# A helical minibinder against a bacterial GntR-family regulator

The starting design was a 65-residue minibinder that laid its second helix across a bacterial transcriptional regulator of the GntR family, with the following loop and third helix alongside. All structures and binding outcomes here were computed, not measured.

Target sequence: MKLIISNVSGIPIYEQIKQQIKSAIMSGDLQKGETLPSLRTLAKELKISVLTVTRAYTELEQEGFVKNIQGRGCFVLDQGSELLKEQLICKIENNLLEAINTARVANISKEDLHNLLNILMEEK

Starting binder: SKEAMLEQAKELAERIGDPEAEFVYSMMYMIVYYGDDDDDDEEAEEDVRILYNLFLHVLAIALAQ

This is the structural model for those sequences.
């Protein structure tokens, strides 16, 4: 599993780690029952503090995506991909509702929203 | 030792019940029990000590209310 950390994105590093691990779970790069890299191994590869990795792993565990098993490691839980999928769908719905409300206030038509969505989906 | 600091933090966290202190305790737990496979004990001990000091600071704020 390869993580790419950006110092210019404005997103805290621990949050970037969380999001990329969640993405790996969704893509199947991390399958249920697989172990995450050790705290020190990942921190060394990314050249960041062990405490930053620890925060990310601890938050993932509390959110139900992984579990630290004493002496064995931190591994992906069976329900992690389904839980993540449900959370992402809800997030998409909320974001769309926010955009729709904003468009209504700005008197932006459904057609213009569709065009905007198409443009945004074509961006890198 | 990192295990002694973890045990002391556990007792305090259970007694006081502050959510932020409990989160810092959870980070200490992760380092002690996940980090042992790969890590230099001196580095793990120092990381746990840093977190324990943070844990005590969070508790002091919570108790001052």
């Amino acid at each position: 599993m390869k993580l790419i950390i950006s110092n210019v994105s404005g997103i805290p590093i621990y949050e970037q780690i969380k999001q990329q691990i969640k993405s790996a779970i969704m893509s199947g790069d991390l399958q249920k029952g697989e172990t995450l890299p050790s705290l020190r191994t990942l921190a060394k590869e990314l050249k960041i503090s062990v405490l930053t990795v620890t925060r990310a792993y601890t938050e993932l565990e509390q959110e139900g995506f992984v579990k630290n098993i004493q002496g064995r490691g931190c591994f992906v839980l069976d329900q992690g991909s389904e839980l993540l999928k449900e959370q992402l769908i809800c997030k998409i719905e909320n974001n769309l509702l926010e955009a729709i409300n904003t468009a209504r206030v700005a008197n932006i038509s459904k057609e213009d929203l569709h065009n905007l969505l198409n443009i945004l989906m074509e961006e890198k | 030792s990192k295990e002694a600091m973890l045990e002391q933090a556990k007792e305090l966290a259970e007694r006081i019940g502050d959510p932020e202190a409990e989160f810092v305790y959870s980070m200490m737990y992760m380092i002690v029990y996940y980090g042992d496979d790969d890590d230099d004990d001196e580095e793990a001990e120092e990381d746990v000590r840093i977190l324990y000091n943070l844990f005590l600071h969070v508790l002091a704020i919570a108790l001052a209310q």

Along the binder's second helix, Phe23, Met27, Met30 and Ile31 covered the target helix running through Thr54, Arg55 and Thr58. The binder's Tyr33 met the target's Gln70 and Gly71, while its Tyr34 lay against target Leu39 and Tyr57 and hydrogen-bonded to the target backbone at Leu36 and Pro37. Beyond that, the binder's Asp39, Glu43 and Asp47 formed salt bridges with target Arg40, and the Leu51 residues of the two chains touched.

Each round made substitutions in the parent sequence, the best binder up to that point.

## The second helix and its neighbors

Carrying Phe23 to Tyr and Asp37 to Asn, the first round's binder was predicted to attach far less firmly. Phe23 had rested against target Arg55, Thr58, Glu59 and Gln62, whereas Asp37 had no lasting contact. The added hydroxyl may have been hard to accommodate, but the variant gave no reliable pose to inspect.

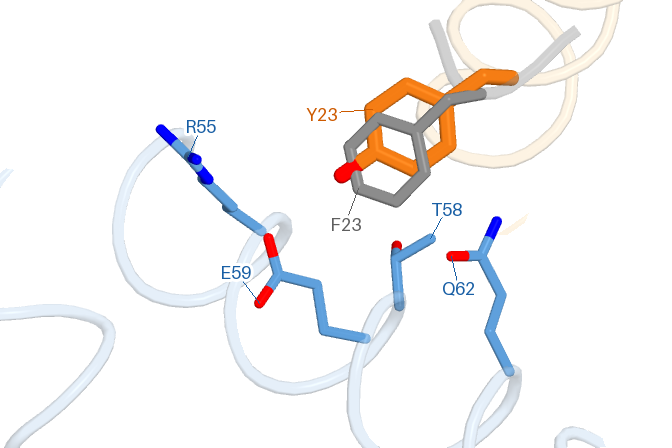
Phe23 to Tyr beside target Arg55, Thr58, Glu59 and Gln62, with the old side chain gray, the new one orange and target residues blue. Only one of the repeated predictions is pictured each time, with dashes for its possible hydrogen bonds; the discussion ignores those that don't recur across predictions.

Once Gln8 to Thr, Tyr33 to Asn, Ala44 to Ile and Leu54 to Arg were made in round two, the modelled grip tightened, and this became the parent sequence. Asn33 kept the backbone hydrogen bond to target Gly71 and added one to Gln70, a natural partner for a small amide. The binder's Ser26 also gained a hydrogen bond to target Gln62. The other substitutions made little or no contact, though none could be denied a share of the credit.

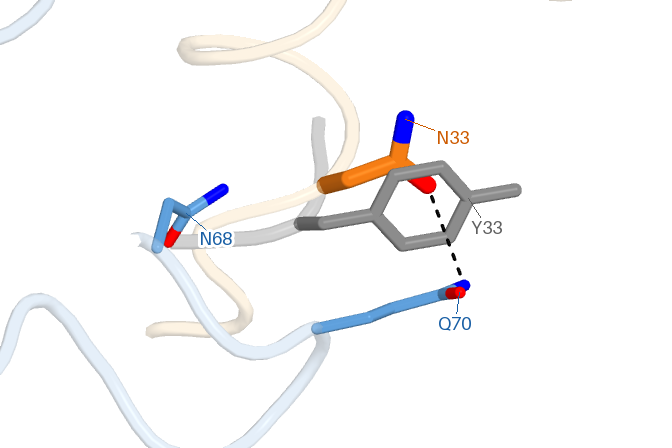
Tyr33 to Asn near target Asn68 and Gln70.

With Met5 to Ile, Ser26 to Lys, Met27 to Ile and Met30 to Asn in round three, predicted binding was far worse. No dependable pose emerged. The variant gave up Ser26's hydroxyl and both interface methionines, and a short polar asparagine probably suited Met30's place against target Leu39 and Tyr57 poorly.

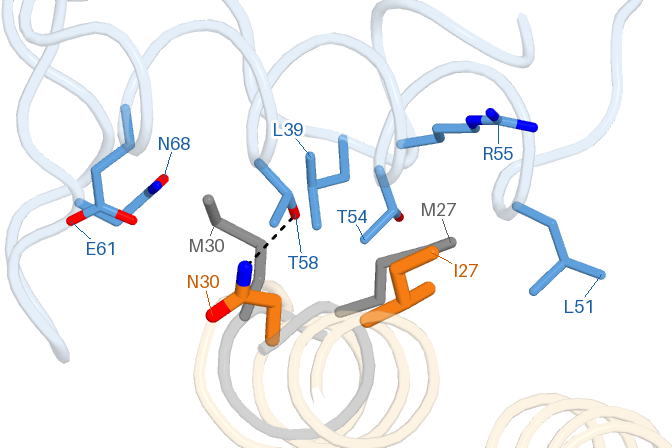
Met30 to Asn and Met27 to Ile among target Leu39, Leu51, Thr54, Arg55, Thr58, Glu61 and Asn68.

Upon Phe23 to Leu, Asp39 to Tyr, Asp47 to Lys and Arg54 to Lys in round four, the complex was expected to form less readily. Leu23 only grazed the phenylalanine's partners, and Tyr39 touched target Arg40 without the former salt bridge. Lys47 brought positive charge near that arginine, another possible cost.

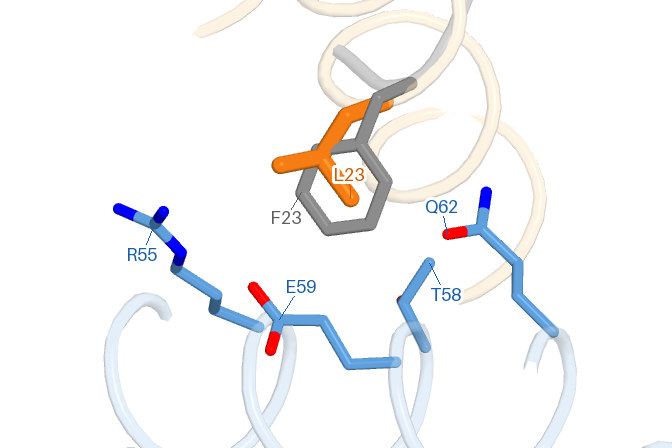
Phe23 to Leu facing target Arg55, Thr58, Glu59 and Gln62.

Round five, Met27 to Ile with Met30 to Phe, was computed to be strongly unfavorable. The binder could not be placed with confidence. Both replacements were hydrophobic, so shape seemed the likelier problem: flexible methionines may have followed the surface around target Thr54 as a branched chain and a rigid ring could not.

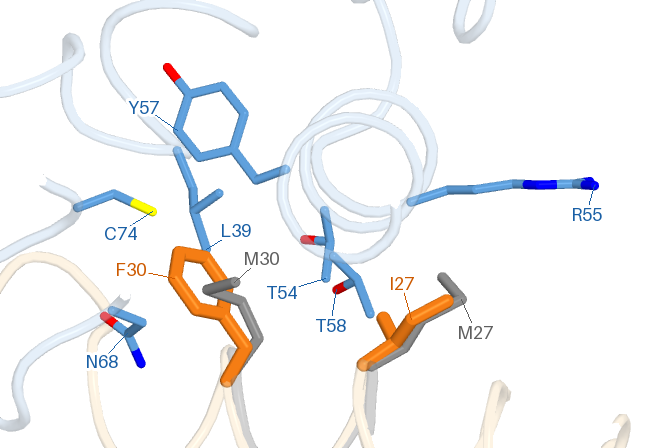
Met30 to Phe and Met27 to Ile, laid onto the earlier design's pose, with target Leu39, Thr54, Arg55, Tyr57, Thr58, Asn68 and Cys74.

## The third helix and the connecting loop

Round six's variant, Leu51 to His with Arg54 to Glu, was predicted to bind much less tightly than the parent sequence. It had no trustworthy pose. Binder Leu51 had leaned on the target's Leu51, which Arg54 only brushed, so putting a polar ring into that greasy contact was the more obvious suspect.

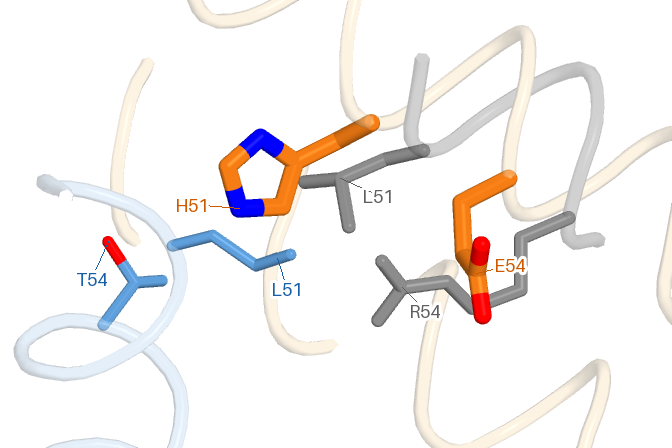
Leu51 to His and Arg54 to Glu near the target's Leu51 and Thr54.

Carrying Glu3 to Tyr, Ile31 to Leu, Asp39 to Gly and Asp40 to Ser, round seven's binder attached more firmly in the model and became the parent sequence. Leu31 lightly touched target Leu39, Val50, Leu51 and Thr54. Gly39 surrendered the salt bridge to target Arg40, while the binder's Asp38 gained a hydrogen bond to target Thr41 and its Met30 reached target Glu61. Thinning the loop's crowded negative charge may have helped, though no substitution was isolated.

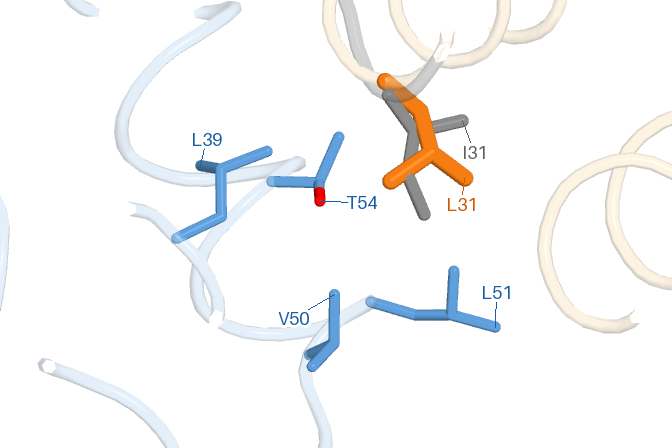
Ile31 to Leu among target Leu39, Val50, Leu51 and Thr54.

Once round eight made Met27 to Leu, Tyr34 to Met, Gly39 to Asp and Ile50 to Val, the predicted grip was far looser. Leu27 and Val50 kept their predecessors' partners, and Asp39 restored the salt bridge, though Asp38's hydrogen bond went. Met34 still reached target Leu39 and Tyr57 but, lacking a hydroxyl, lost the bonds to the backbone of target Leu36 and Pro37, plausibly a major cost.

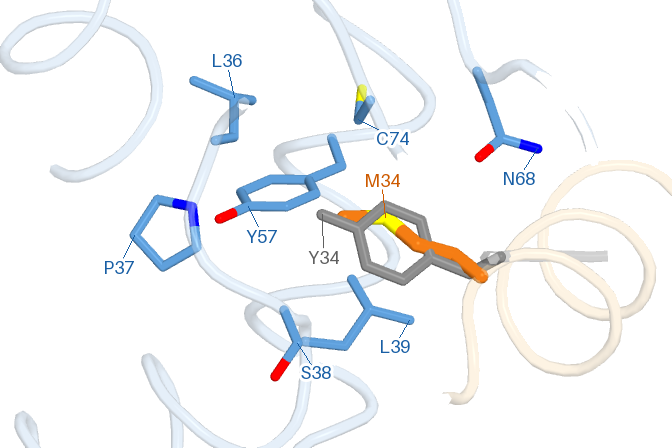
Tyr34 to Met with target Leu36, Pro37, Ser38, Leu39, Tyr57, Asn68 and Cys74.

## The two ends of the second helix

With Ile16 to Tyr and Phe23 to Leu in round nine, predicted binding was about the same, and the parent sequence stayed. Position 16 made no lasting contact either way. Leu23 again only skimmed the target helix, suggesting that the aromatic ring was dispensable.

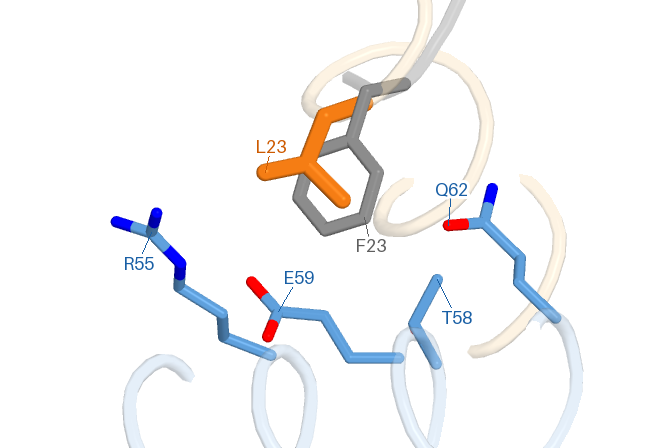
Phe23 to Leu opposite target Arg55, Thr58, Glu59 and Gln62.

Upon Ser26 to Ala, Tyr34 to Arg, Asp38 to Leu and Ile44 to Val in round ten, the modelled complex formed far less readily. No pose was convincing. Ser26, Tyr34 and Asp38 had all hydrogen-bonded to the target, and arginine probably also fitted badly in the tyrosine's largely nonpolar niche.

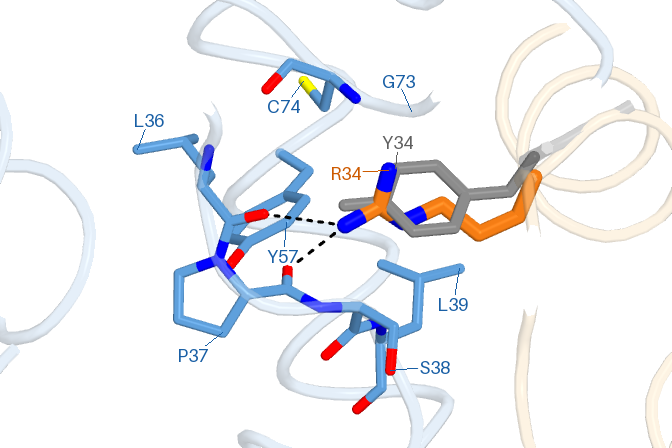
Tyr34 to Arg with target Leu36, Pro37, Ser38, Leu39, Tyr57, Gly73 and Cys74.

Round eleven, Phe23 to Val with Asn33 to Gly, had essentially no predicted effect and was not kept. Val23 made only glancing contact, and Gly33 lost the hydrogen bond to target Gln70. Compensation may have come from a new salt bridge between binder Glu20 and target Arg55, and from the binder's Met30 settling against target Leu39.

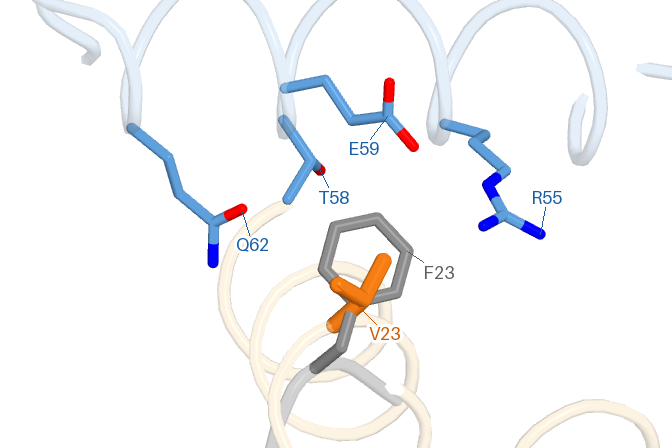
Phe23 to Val near target Arg55, Thr58, Glu59 and Gln62.

Round twelve's variant, with Met27 to Ser, Asn33 to Lys, Tyr34 to Arg and Gly39 to Lys, was expected to bind far less tightly. Its placement was uncertain. It discarded Met27's packing and Tyr34's hydrogen bonds while adding positive charges, one near target Arg40, and any of these could have hurt.

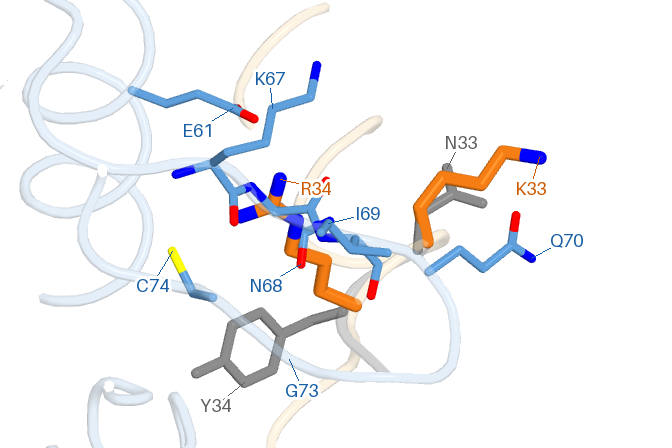
Tyr34 to Arg and Asn33 to Lys, laid onto the earlier design's pose, with target Glu61, Lys67, Asn68, Ile69, Gln70, Gly73 and Cys74.

## Around the binder's loop

Carrying Asn33 to His, Asp36 to Glu, Asp47 to Glu and Leu51 to Phe, round thirteen's binder was computed to attach much less firmly. His33 still hydrogen-bonded to target Gln70, Glu47 still paired with target Arg40, and Phe51 extended its contact to target Thr54. Asp38 lost its bond to target Thr41, but the contacts hardly explained so large a drop.

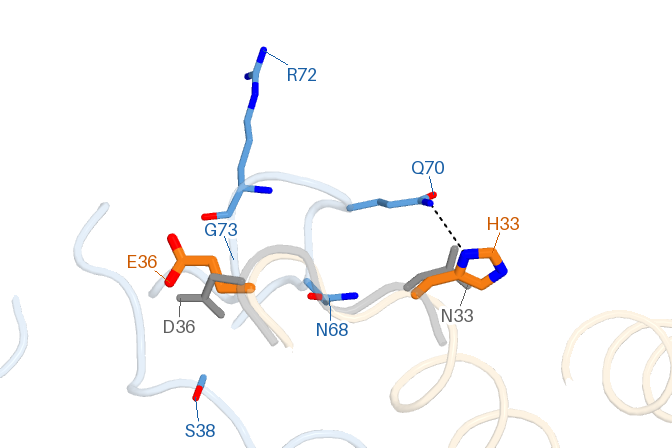
Asn33 to His and Asp36 to Glu near target Ser38, Asn68, Gln70, Arg72 and Gly73.

Once Asp38 to Tyr and Ile50 to Val were made in round fourteen, the expected grip was far weaker. Tyr38 merely brushed target Thr41 and Lys44, without the aspartate's hydrogen bond. Val50 still touched the target's Leu51, but it had also featured in round eight's decline, so either substitution could have been responsible.

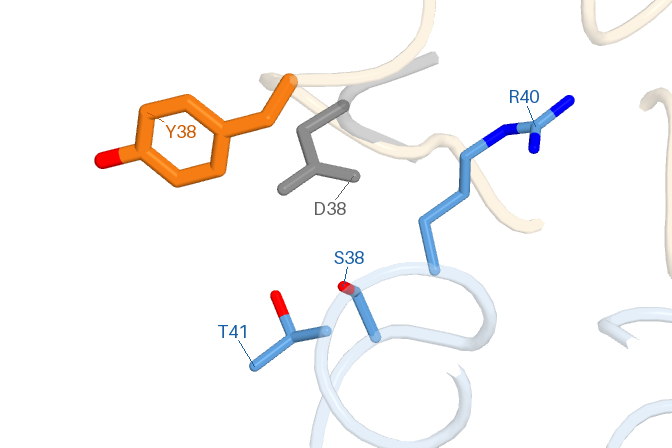
Asp38 to Tyr beside target Ser38, Arg40 and Thr41.

With Phe23 to Leu and Asp36 to Pro in round fifteen, predicted binding improved, giving a new parent sequence. Leu23 touched lightly and Pro36 made no lasting contact, yet the binder's Met30 traded target Glu61 for Leu39 and Thr58, and its Asn33 regained the backbone bond to target Gly71. Asp38's bond to target Thr41 disappeared, so it was evidently not essential. Since Leu23 had brought no gain alongside Tyr16, the proline may have helped by stiffening the loop.

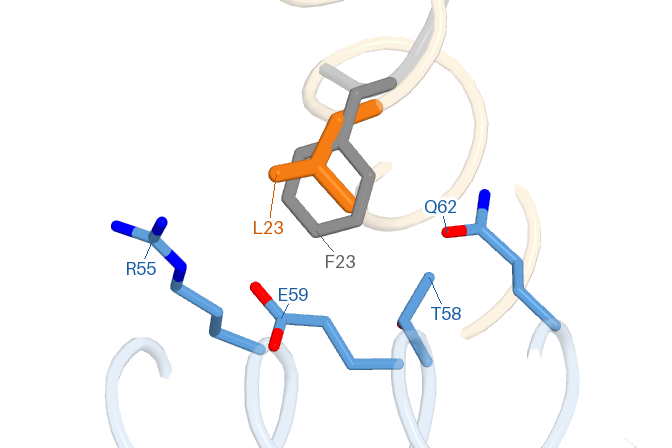
Phe23 to Leu alongside target Arg55, Thr58, Glu59 and Gln62.

## The middle of the interface

Upon Met30 to Ile, Leu31 to Val, Glu43 to Gln and Ile50 to Leu in round sixteen, the predicted complex formed much less readily. The shorter Ile30 no longer reached target Leu39 or Tyr57, a likely cost. Leu50 loosened against the target's Leu51 and Ser26 lost its hydrogen bond, while Val31 kept target Thr54 and Gln43 gained a backbone hydrogen bond with target Arg40.

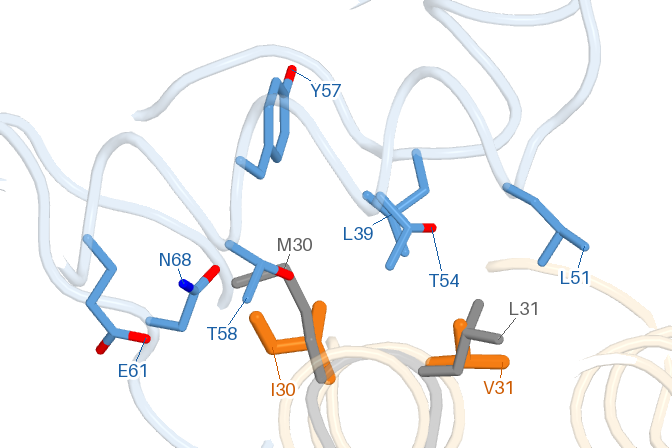
Met30 to Ile and Leu31 to Val among target Leu39, Leu51, Thr54, Tyr57, Thr58, Glu61 and Asn68.

Round seventeen, Leu31 to Ile with Asn33 to Tyr, was unfavorable in the model. Both restored starting residues. Ile31 met target Thr54 as leucine had, but Tyr33 lost the hydrogen bonds to target Gln70 and Gly71, which pointed toward position 33.

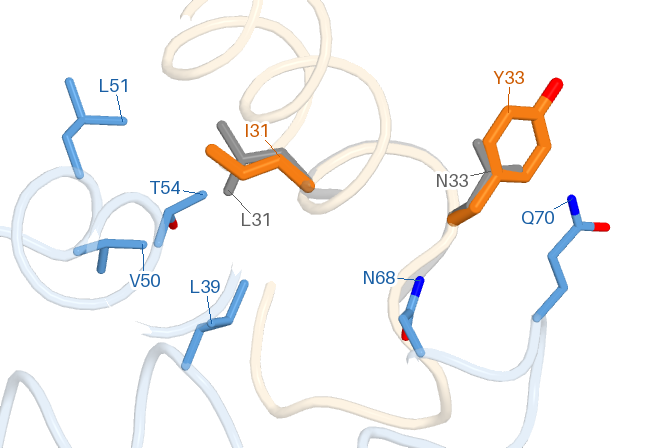
Asn33 to Tyr and Leu31 to Ile with target Leu39, Val50, Leu51, Thr54, Asn68 and Gln70.

Round eighteen's variant, with Leu31 to Phe, Asp38 to Gln, Glu43 to Tyr and Leu51 to Val, was predicted to bind far less tightly. It lacked a credible pose. Phe31 may have crowded target Thr54, Val51 may have fallen short of the target's Leu51, and two acids near target Arg40 were gone.

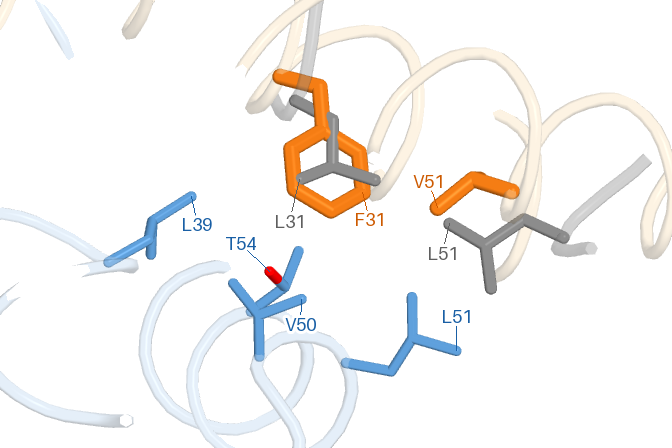
Leu31 to Phe and Leu51 to Val near the target's Leu39, Val50, Leu51 and Thr54.

Carrying Leu23 to Val, Met30 to Phe, Leu31 to Arg and Asp38 to Tyr, round nineteen's binder was expected to attach far less firmly. Its pose was unresolved. Val23 had been tolerated earlier, so suspicion fell more on the ring replacing Met30, the charge replacing Leu31 against target Thr54, or Tyr38.

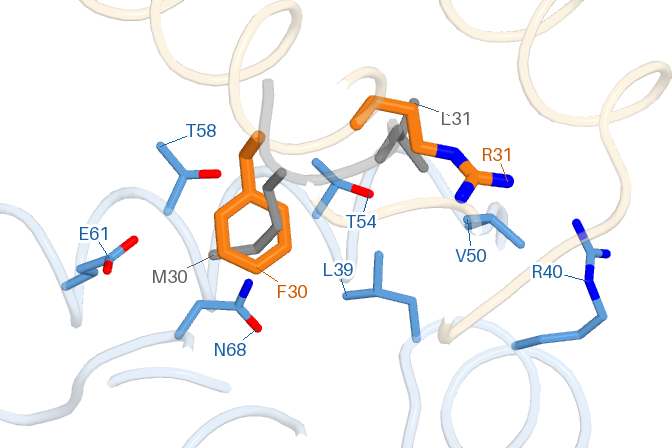
Met30 to Phe and Leu31 to Arg among target Leu39, Arg40, Val50, Thr54, Thr58, Glu61 and Asn68.

## What the target wants

The best design came from round fifteen and combined the substitutions of rounds two, seven and fifteen. It was predicted to bind far better than the start, with a confidently modelled interface.

Final binder: SKYAMLETAKELAERIGDPEAELVYSMMYMLVNYGPDDGSDEEIEEDVRILYNRFLHVLAIALAQ

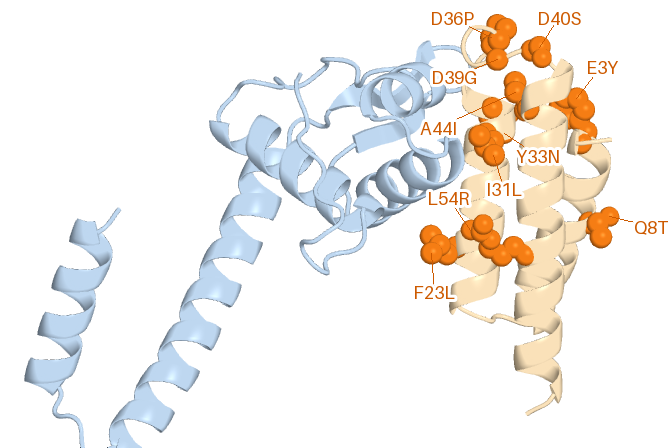
The final complex, with the target pale blue, the binder pale orange and side chains that differ from the start as orange spheres.

Because substitutions always came in groups, preferences at single positions remained inferences. The predictions favored flexible methionines at binder positions 27 and 30, over target Thr54 and Thr58, with Met30 reaching Leu39 and Tyr57. They favored Tyr34, whose ring lay in that same patch while its hydroxyl could bond to the target backbone. Every variant that replaced any of these three fared far worse.

Around that core, the predictions favored small polar binder residues, Ser26 for target Gln62 and Asn33 for target Gln70, and an acid at 47 for target Arg40. Aliphatic side chains suited the rest: Leu31 against target Thr54, and Ile50 and Leu51 against the target's Leu51. Binder position 23 tolerated smaller hydrophobic residues, and the loop accepted Pro36 and Gly39, although every variant replacing Asp38 did poorly. The changes to avoid, on these predictions, were rings or charges at binder positions 30 and 31, loss of Tyr34, and added positive charge near the target's Arg40.